# Substitutions in a minibinder against an archaeal ACT domain-containing protein

The target is an ACT domain-containing protein from Candidatus Altarchaeota.

Target sequence, possibly a single domain: MKIDMILQLKDVPGMLIRVLEPISSYGGNIISVTHSRGEKDSVSVHISFQIRDQSSLNLIKKALQKQKMHISEIRVEGKKYYTKKSLSFILVGHVIDTDIQDTIDRINTLGMVSDIDVVMPSPEQKSSVMMNVDIDERVNSDFVELVEKICREKKFLLIRSLD

Starting binder sequence: MLTKKQKKRLAEILKKIEEGLENNETVEFSPEEKEFLLRIMEENPDEPIEEEIEKAFGKAPNPQLARLIIKFVKPTAERARQ

Modelled complex:
């Protein structure tokens, strides 16, 4: 099956090789690489490759995300398979006092936590935690439901954007 | 320097946050509310908007939540390109 993947990379030496290696390692046959310079701070790379099956794609995607590569789009046989949406929200409550790793792990079932910013005035007071999360646009409704469920279970106040 | 109209709008937004905290209710920001907060901060770099946000929390246990609100309303690089 043919895969088209678009990534946003830092313009540094060796970055493209870091992307191509996982693709090749999981059995991707590279067809083409189109490299276009972004404005000033990024390079947009379009990689077309052939894989045997979808399990290979899932492994490649996970390997690239583990390296913190910014995948903006994946198409499988020309159809949209993944489109990144970045979300931010704030949790207010005893977020650190409860199992924050459980909260992160549950969020990571539908997305990828890319940044966490914590304000903890004292152990006796509520903390505030801002999370940046990358999700597939297709799971946006499921993701919002998951966050709301976590907040109800753990008694967190949720501050979020309607856009 | 904030105008009288801007101070009133800011107070309305901050009251929504305070009420959400007191009632344990989700606080939702519209795109308009985020744009307003960004605009007043950009137009008034010498004005302590962070202190006004902190005052809205009053004696709330999270006086530094204002720092996260300021960061939260700022666009990301991805959003800025849309």
């Amino acid at each position: 099956m043919k895969i088209d993947m678009i990534l946003q990379l830092k313009d540094v030496p060796g970055m493209l090789i870091r992307v191509l290696e996982p693709i090749s390692s999981y059995g991707g046959n590279i067809i083409s690489v189109t490299h276009s310079r972004g404005e000033k701070d990024s390079v947009s790379v379009h990689i077309s490759f052939q894989i045997r099956d979808q399990s290979s794609l899932n492994l490649i995607k996970k390997a690239l995300q583990k390296q913190k590569m910014h995948i903006s789009e994946i198409r499988v046989e020309g159809k949209k398979y993944y489109t990144k949406k970045s979300l931010s929200f704030i949790l207010v409550g005893h977020v650190i006092d409860t199992d924050i790793q459980d909260t992160i792990d549950r969020i990571n079932t539908l997305g990828m936590v890319s940044d966490i910013d914590v304000v903890m005035p004292s152990p006796e007071q509520k903390s505030s935690v801002m999370m940046n999360v990358d999700i597939d646009e297709r799971v946006n409704s499921d993701f919002v439901e998951l966050v709301e469920k976590i907040c109800r279970e753990k008694k967190f106040l949720l501050i979020r954007s309607l856009d | 320097m904030l105008t009288k109209k801007q101070k009133k709008r800011l107070a309305e937004i901050l009251k929504k946050i305070e009420e959400g905290l007191e009632n344990n209710e989700t606080v939702e920001f519209s795109p308009e509310e985020k744009e307003f907060l960004l605009r007043i901060m950009e137009e008034n770099p010498d004005e302590p908007i962070e202190e006004e946000i902190e005052k809205a929390f009053g004696k709330a246990p999270n006086p530094q939540l204002a720092r996260l609100i300021i960061k939260f309303v700022k666009p990301t690089a991805e959003r800025a390109r849309q």

Every structure and every verdict on binding here comes from prediction, not measurement.

## 1. F72V and E78N

With F72V and E78N, predicted binding deteriorates relative to the starting design, which remains the incumbent (the best design so far). Binder Phe72, in helix 4, lies against target Ser88, Phe89, Ile90, Met130, Arg160 and Ser161, whereas valine reaches only Ile90. Position 78, in the same helix, has no lasting contact before or after. The lost aromatic ring is therefore the likelier cause, though the substitutions are not tested separately.

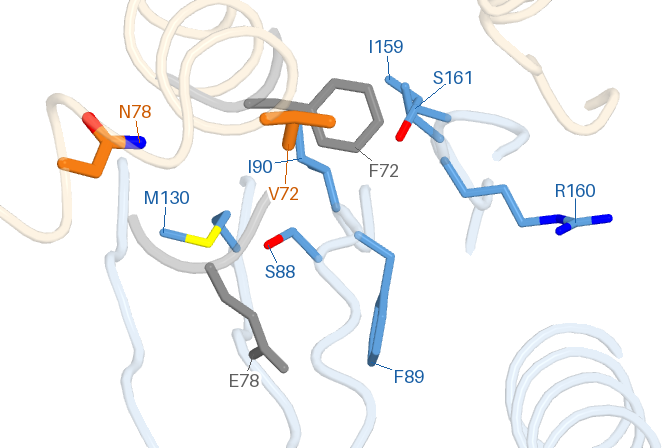
F72V and E78N, with old side chains in gray, new ones in orange, and target residues including Ser88, Ile90 and Met130 in blue. Dashes in these pictures mark polar contacts in a single prediction; the discussion ignores those that don't recur across predictions.

## 2. K34L and P61V

The K34L, P61V mutant's affinity is estimated to be higher than the incumbent's, so both substitutions are carried forward. In binder helix 2, Lys34 forms a hydrogen bond to target Ser161 and a salt bridge to Asp163, while leucine only grazes Ser161. In helix 3, replacing Pro61 with valine removes a contact with target Lys126.

Elsewhere, binder Arg79 gains a hydrogen bond to the backbone of target Ser86, while binder Pro31 and Leu65 lose some packing. These contacts do not readily explain the gain, and neither substitution can be credited alone.

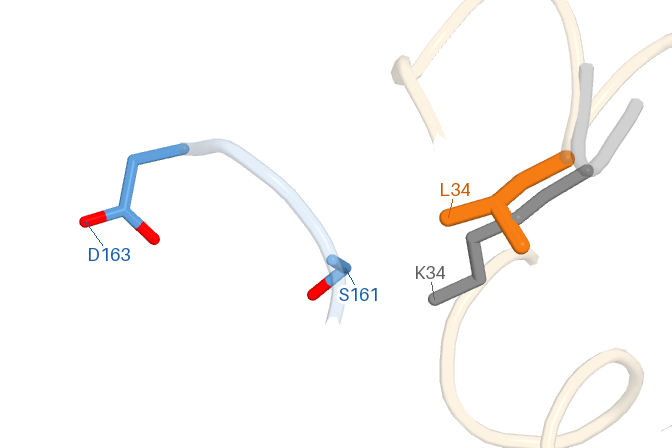
K34L beside target Ser161 and Asp163.

## 3. V27L

The V27L mutant shows essentially unchanged predicted binding and is not kept. Binder Val27 sits in strand 1, where its backbone hydrogen-bonds to the backbones of target Leu158 and Arg160 and its side chain rests on Ile159. Leucine preserves all of this, suggesting that there is room for a slightly larger hydrophobic residue.

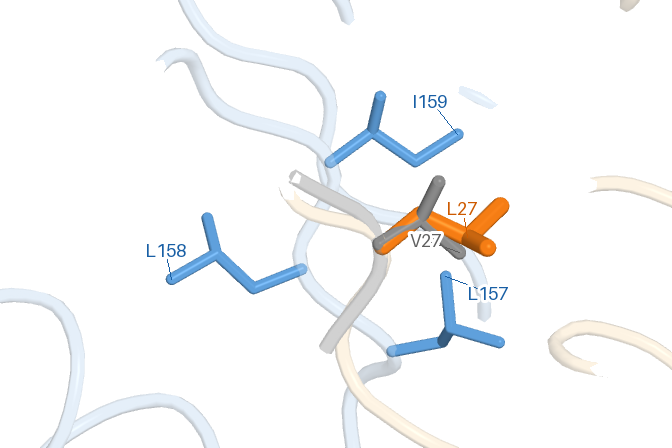
V27L with target Leu157, Leu158 and Ile159.

## 4. V27E

For V27E, the predicted outcome is a loss of affinity, and the incumbent stands. Glutamate keeps the backbone pairing but gives up the contact with target Ile159. Neighbouring binder Glu28 also ends up near the like-charged target Glu148. Since leucine is tolerated here, the likely lesson is that strand pairing works best with a nonpolar side chain covering Ile159.

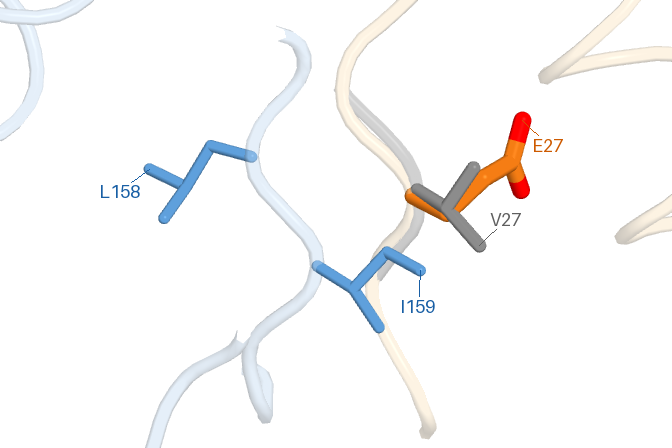
V27E with target Leu158 and Ile159.

## 5. E25F and K71M

With E25F and K71M, modelled affinity stays about where it was, and neither is retained. Binder loop position 25 only brushes target Leu157, whichever residue it holds. In helix 4, Lys71 forms a salt bridge with target Asp117 and leans on Met130, while methionine simply lies against Asp117. The salt bridge appears dispensable, unless the two substitutions offset each other.

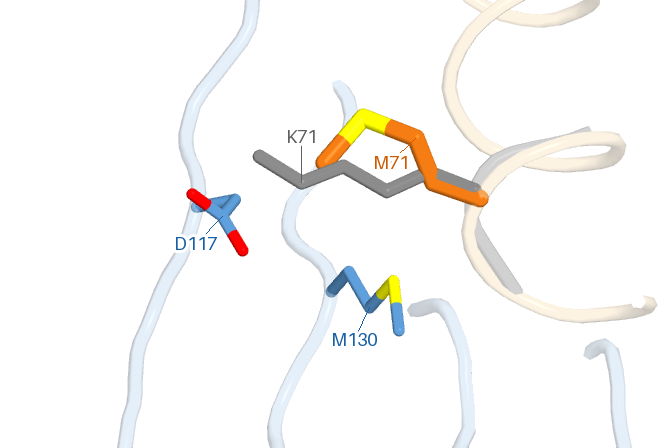
K71M with target Asp117 and Met130.

## 6. F29I

After F29I, predicted binding deteriorates sharply against the incumbent, so Phe29 stays. This binder strand residue pairs with the backbones of target Arg160 and Leu162 and also presses against Ile159. Isoleucine retains the hydrogen bonds but loses the Ile159 contact. Hydrophobicity alone seems insufficient here, and the shorter, branched side chain probably lacks the ring's reach.

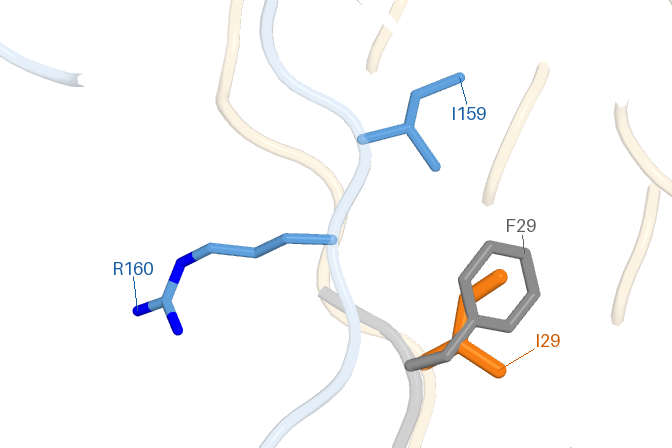
F29I with target Ile159 and Arg160.

## 7. N24H

The N24H mutant's affinity is estimated to be close to that of the incumbent, which is retained. Binder Asn24 lies in a loop and skims target Leu157. Histidine adds only a glancing contact with target Lys126, as might be expected of a position on the rim of the interface.

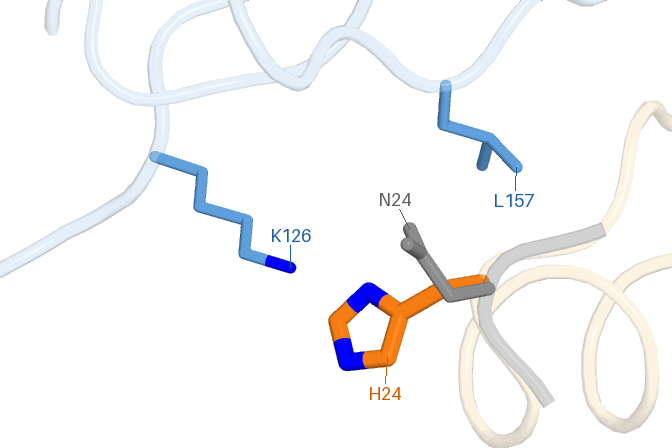
N24H with target Lys126 and Leu157.

## 8. Q64E

The Q64E mutant shows about the same computed binding and is set aside. In binder helix 4, both glutamine and glutamate rest against target Val119. They are nearly identical in size, so the packing survives, and the added charge has no evident effect.

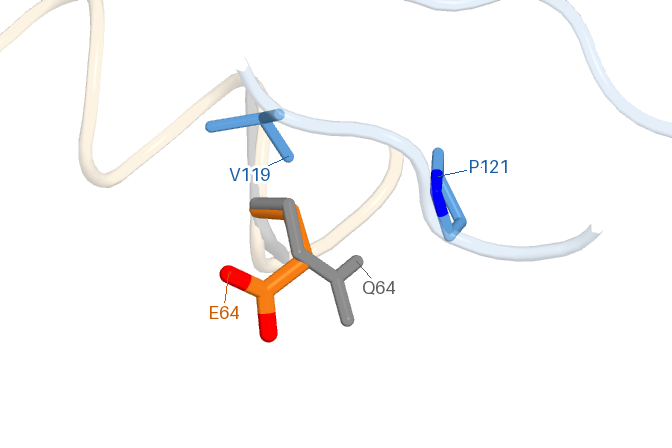
Q64E with target Val119 and Pro121.

## 9. F72Y

For F72Y, the prediction is a large loss of affinity, and the incumbent keeps Phe72. That ring nestles among target Ser88, Phe89, Ile90, Met130, Arg160 and Ser161. The tyrosine mutant cannot be placed reliably on the target, so there are no new contacts to compare. A plausible inference is that this snug site has no room or hydrogen-bond partner for an added hydroxyl.

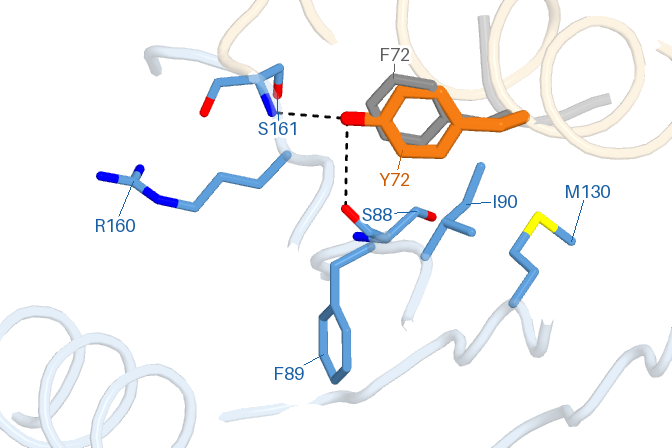
F72Y with target Ser88, Phe89, Ile90, Met130, Arg160 and Ser161.

## 10. I69F and R79L

With I69F and R79L, both in binder helix 4, predicted affinity holds roughly level, and neither is adopted. Ile69 makes only slight contact with target Ile90, whereas phenylalanine settles against Ile90 and Ile159. Leucine at 79 forfeits arginine's hydrogen bonds to target Ser88 and the Ser86 backbone.

Binder Arg67 and Lys71 also pick up salt bridges to target Asp117 and Asp115, respectively. Gains and losses may cancel, but this pair cannot establish that.

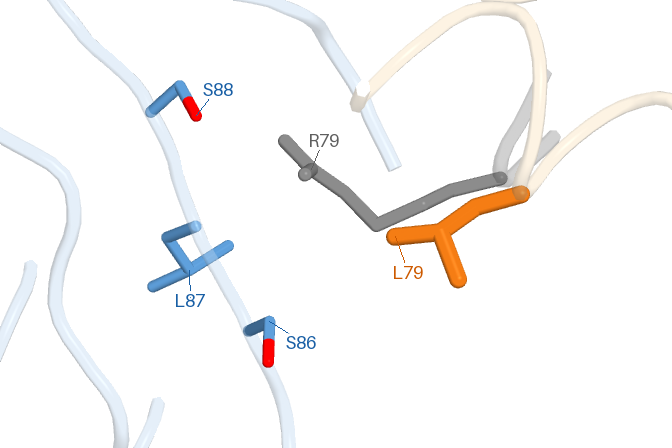
R79L with target Ser86, Leu87 and Ser88.

## 11. L68E

With L68E, modelled binding deteriorates relative to the incumbent, so leucine stays. Binder Leu68, in helix 4, covers target Asp117, Val119, Ser128 and Met130. Glutamate loses Ser128 and Met130 and puts a negative charge next to Asp117. Charge repulsion and poorer nonpolar packing probably both contribute.

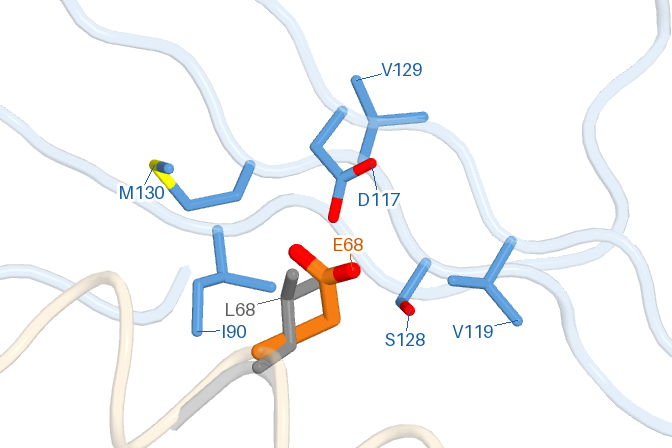
L68E with target residues including Asp117, Val119, Ser128 and Met130.

## 12. P75A

The P75A mutant's affinity is estimated to be higher, and it becomes the incumbent. Binder Pro75, in helix 4, has no persistent target contact, and alanine only lightly touches target Ser88 and Met130. Binder Arg79 gains packing against target Leu87 while losing its hydrogen bond to the Ser86 backbone.

Proline lacks the amide hydrogen used in helical hydrogen bonding, so alanine may help by making the helix more regular. Binder Glu28 again lies near target Glu148, so that proximity does not rule out a predicted gain.

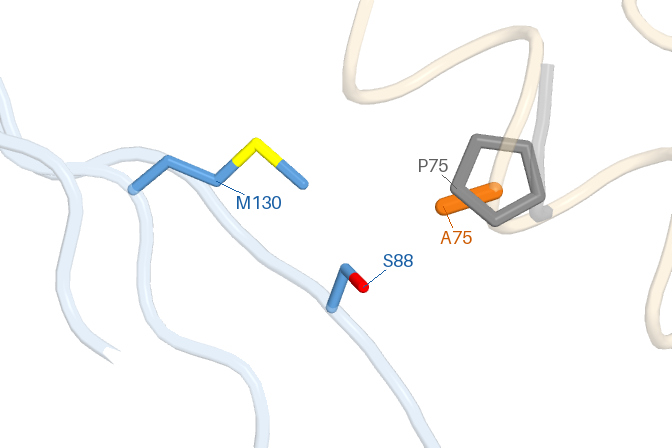
P75A with target Ser88 and Met130.

## 13. K5E and Q64D

The K5E, Q64D mutant shows no clear change in predicted binding and is not carried forward. Binder position 5, in helix 1, has no stable target contact with either charge. In this incumbent, Gln64 touches target Val119 and Pro121, and the shorter aspartate keeps only Val119.

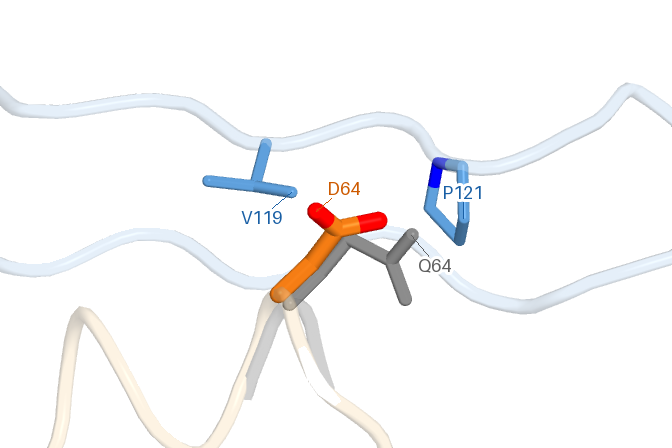
Q64D with target Val119 and Pro121.

## 14. Q64D

For Q64D alone, the predicted outcome is much the same affinity, leaving the incumbent in place. Aspartate again holds on to target Val119 and loses Pro121. With K5E out of the picture, the Pro121 contact looks expendable, and binder position 64 tolerates both acidic residues.

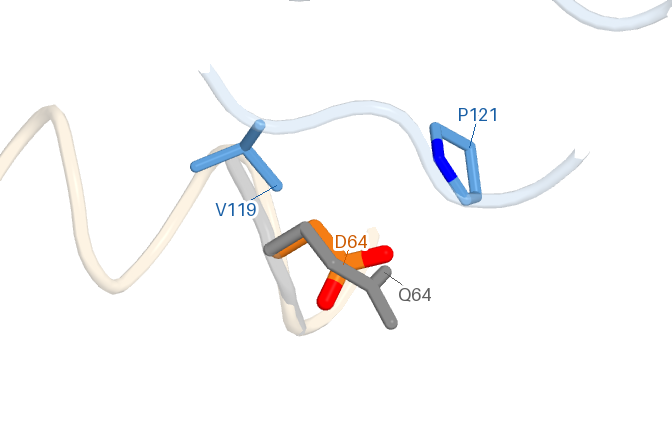
Q64D beside target Val119 and Pro121.

## 15. L68Y and F72L

With L68Y and F72L, computed affinity falls, and both are dropped. Compared with leucine, binder Tyr68 adds hydrogen bonds to target Asp117 and the Val118 backbone and reaches Ile90 and Val129, but it leaves Val119. Binder Leu72 keeps target Ser88, Ile90 and Arg160 while losing Phe89, Met130 and Ser161.

An underfilled site at 72 would agree with the earlier valine mutant, but either substitution could be responsible.

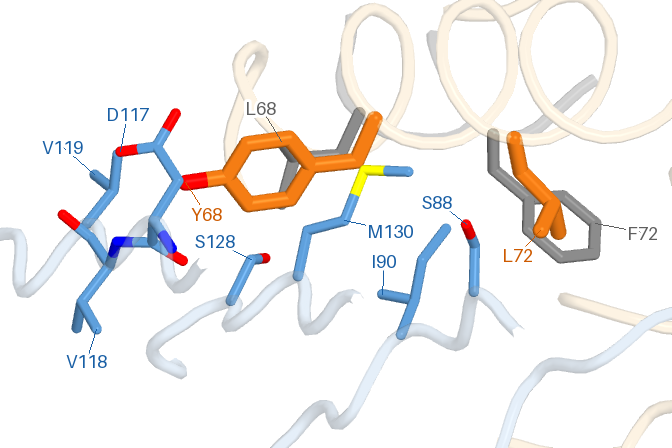
L68Y and F72L with target residues including Ser88, Ile90, Asp117, Val118 and Met130.

## 16. I69A

After I69A, predicted binding weakens, so the incumbent keeps isoleucine. Binder Ile69 now rests against target Ile159, and alanine is too short to maintain any contact. Binder Leu21 and Phe57 gain contact with Ile159, but binder Phe29 loses it. Together with the tolerated mutant containing I69F, this suggests that position 69 needs hydrophobic bulk to support the packing around Ile159.

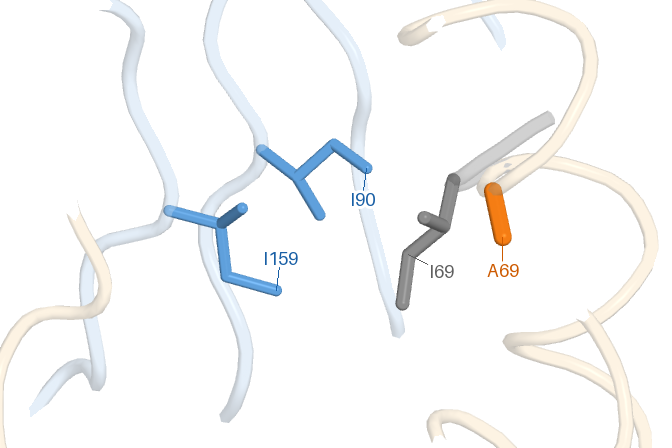
I69A with target Ile90 and Ile159.

## 17. L65M and L68Y

The L65M, L68Y mutant's affinity is estimated to be lower than the incumbent's, and it is discarded. In binder helix 4, Leu65 contacts target Val92, whereas methionine lies against Val119, Ser127 and Ser128. Binder Tyr68 hydrogen-bonds to the target backbone from Asp117 to Val119, while binder Ile69 loses its hold on target Ile159.

Both mutants containing L68Y lose that Ile159 contact, hinting that tyrosine shifts the helix and trades useful packing for hydrogen bonds. It is never tested alone, however.

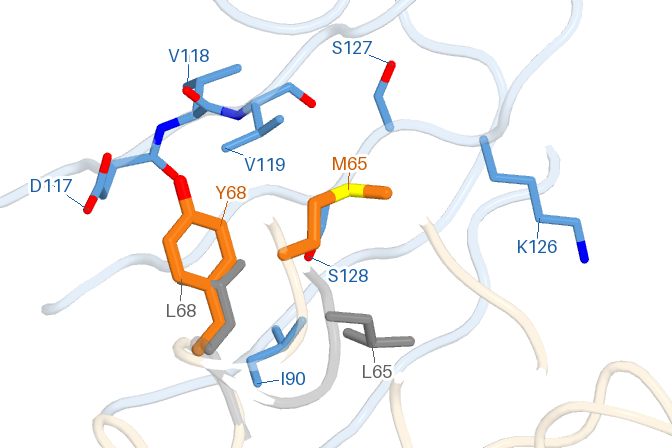
L65M and L68Y with target residues including Asp117, Val118, Val119, Ser127 and Ser128.

## 18. E19K

The E19K mutant shows practically unchanged predicted binding and is not kept. Neither glutamate nor lysine at this position in binder helix 1 engages the target steadily, which probably explains why reversing the charge matters so little.

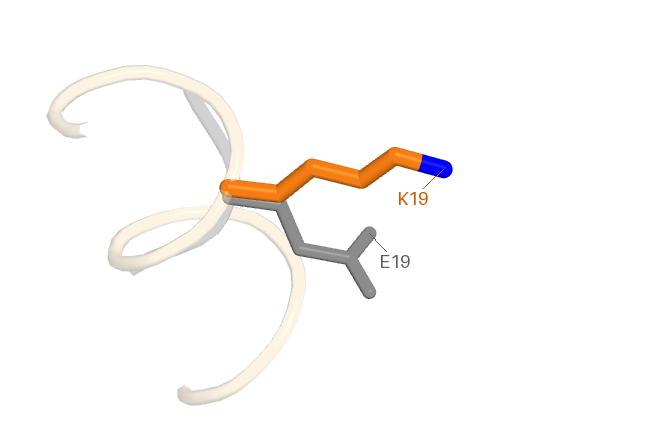
E19K, with no target residue near enough to draw.

## The resulting design

The best design overall is mutant 12, which carries K34L, P61V and P75A.

Final binder sequence: MLTKKQKKRLAEILKKIEEGLENNETVEFSPEELEFLLRIMEENPDEPIEEEIEKAFGKAVNPQLARLIIKFVKATAERARQ

It is predicted to bind far better than the starting design, and its interface is modelled with confidence. None of the new side chains makes a firm target contact, so their benefit may be indirect.

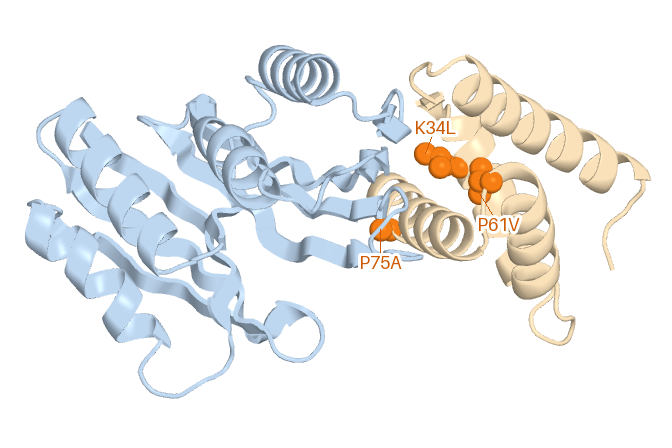
The final complex, with the target in pale blue, the binder in pale orange, and the K34L, P61V and P75A side chains as orange spheres.

## What this target wants from a binder

The predictions favor a binder strand that pairs with the backbone of target Leu158, Arg160 and Leu162, with nonpolar side chains gathered around target Ile159. On the binder, that means valine or leucine at 27, phenylalanine at 29 and a bulky hydrophobic residue at 69. Along helix 4, they favor phenylalanine at 72 in the site around target Ile90 and Met130, leucine at 68, and alanine over proline at 75. Binder Leu34 and Val61 are supported only as a pair.

The models disfavor glutamate at binder positions 27 and 68, isoleucine at 29, alanine at 69 and tyrosine at 72. Smaller residues at 72, tyrosine at 68 and methionine at 65 are also suspect, though that evidence comes from double mutants. Binder positions 5, 19, 24 and 64 tolerate the substitutions tried, as do 25, 71 and 79 within their pairs. Overall, predicted affinity seems to depend more on well-fitted nonpolar packing than on extra hydrogen bonds or salt bridges.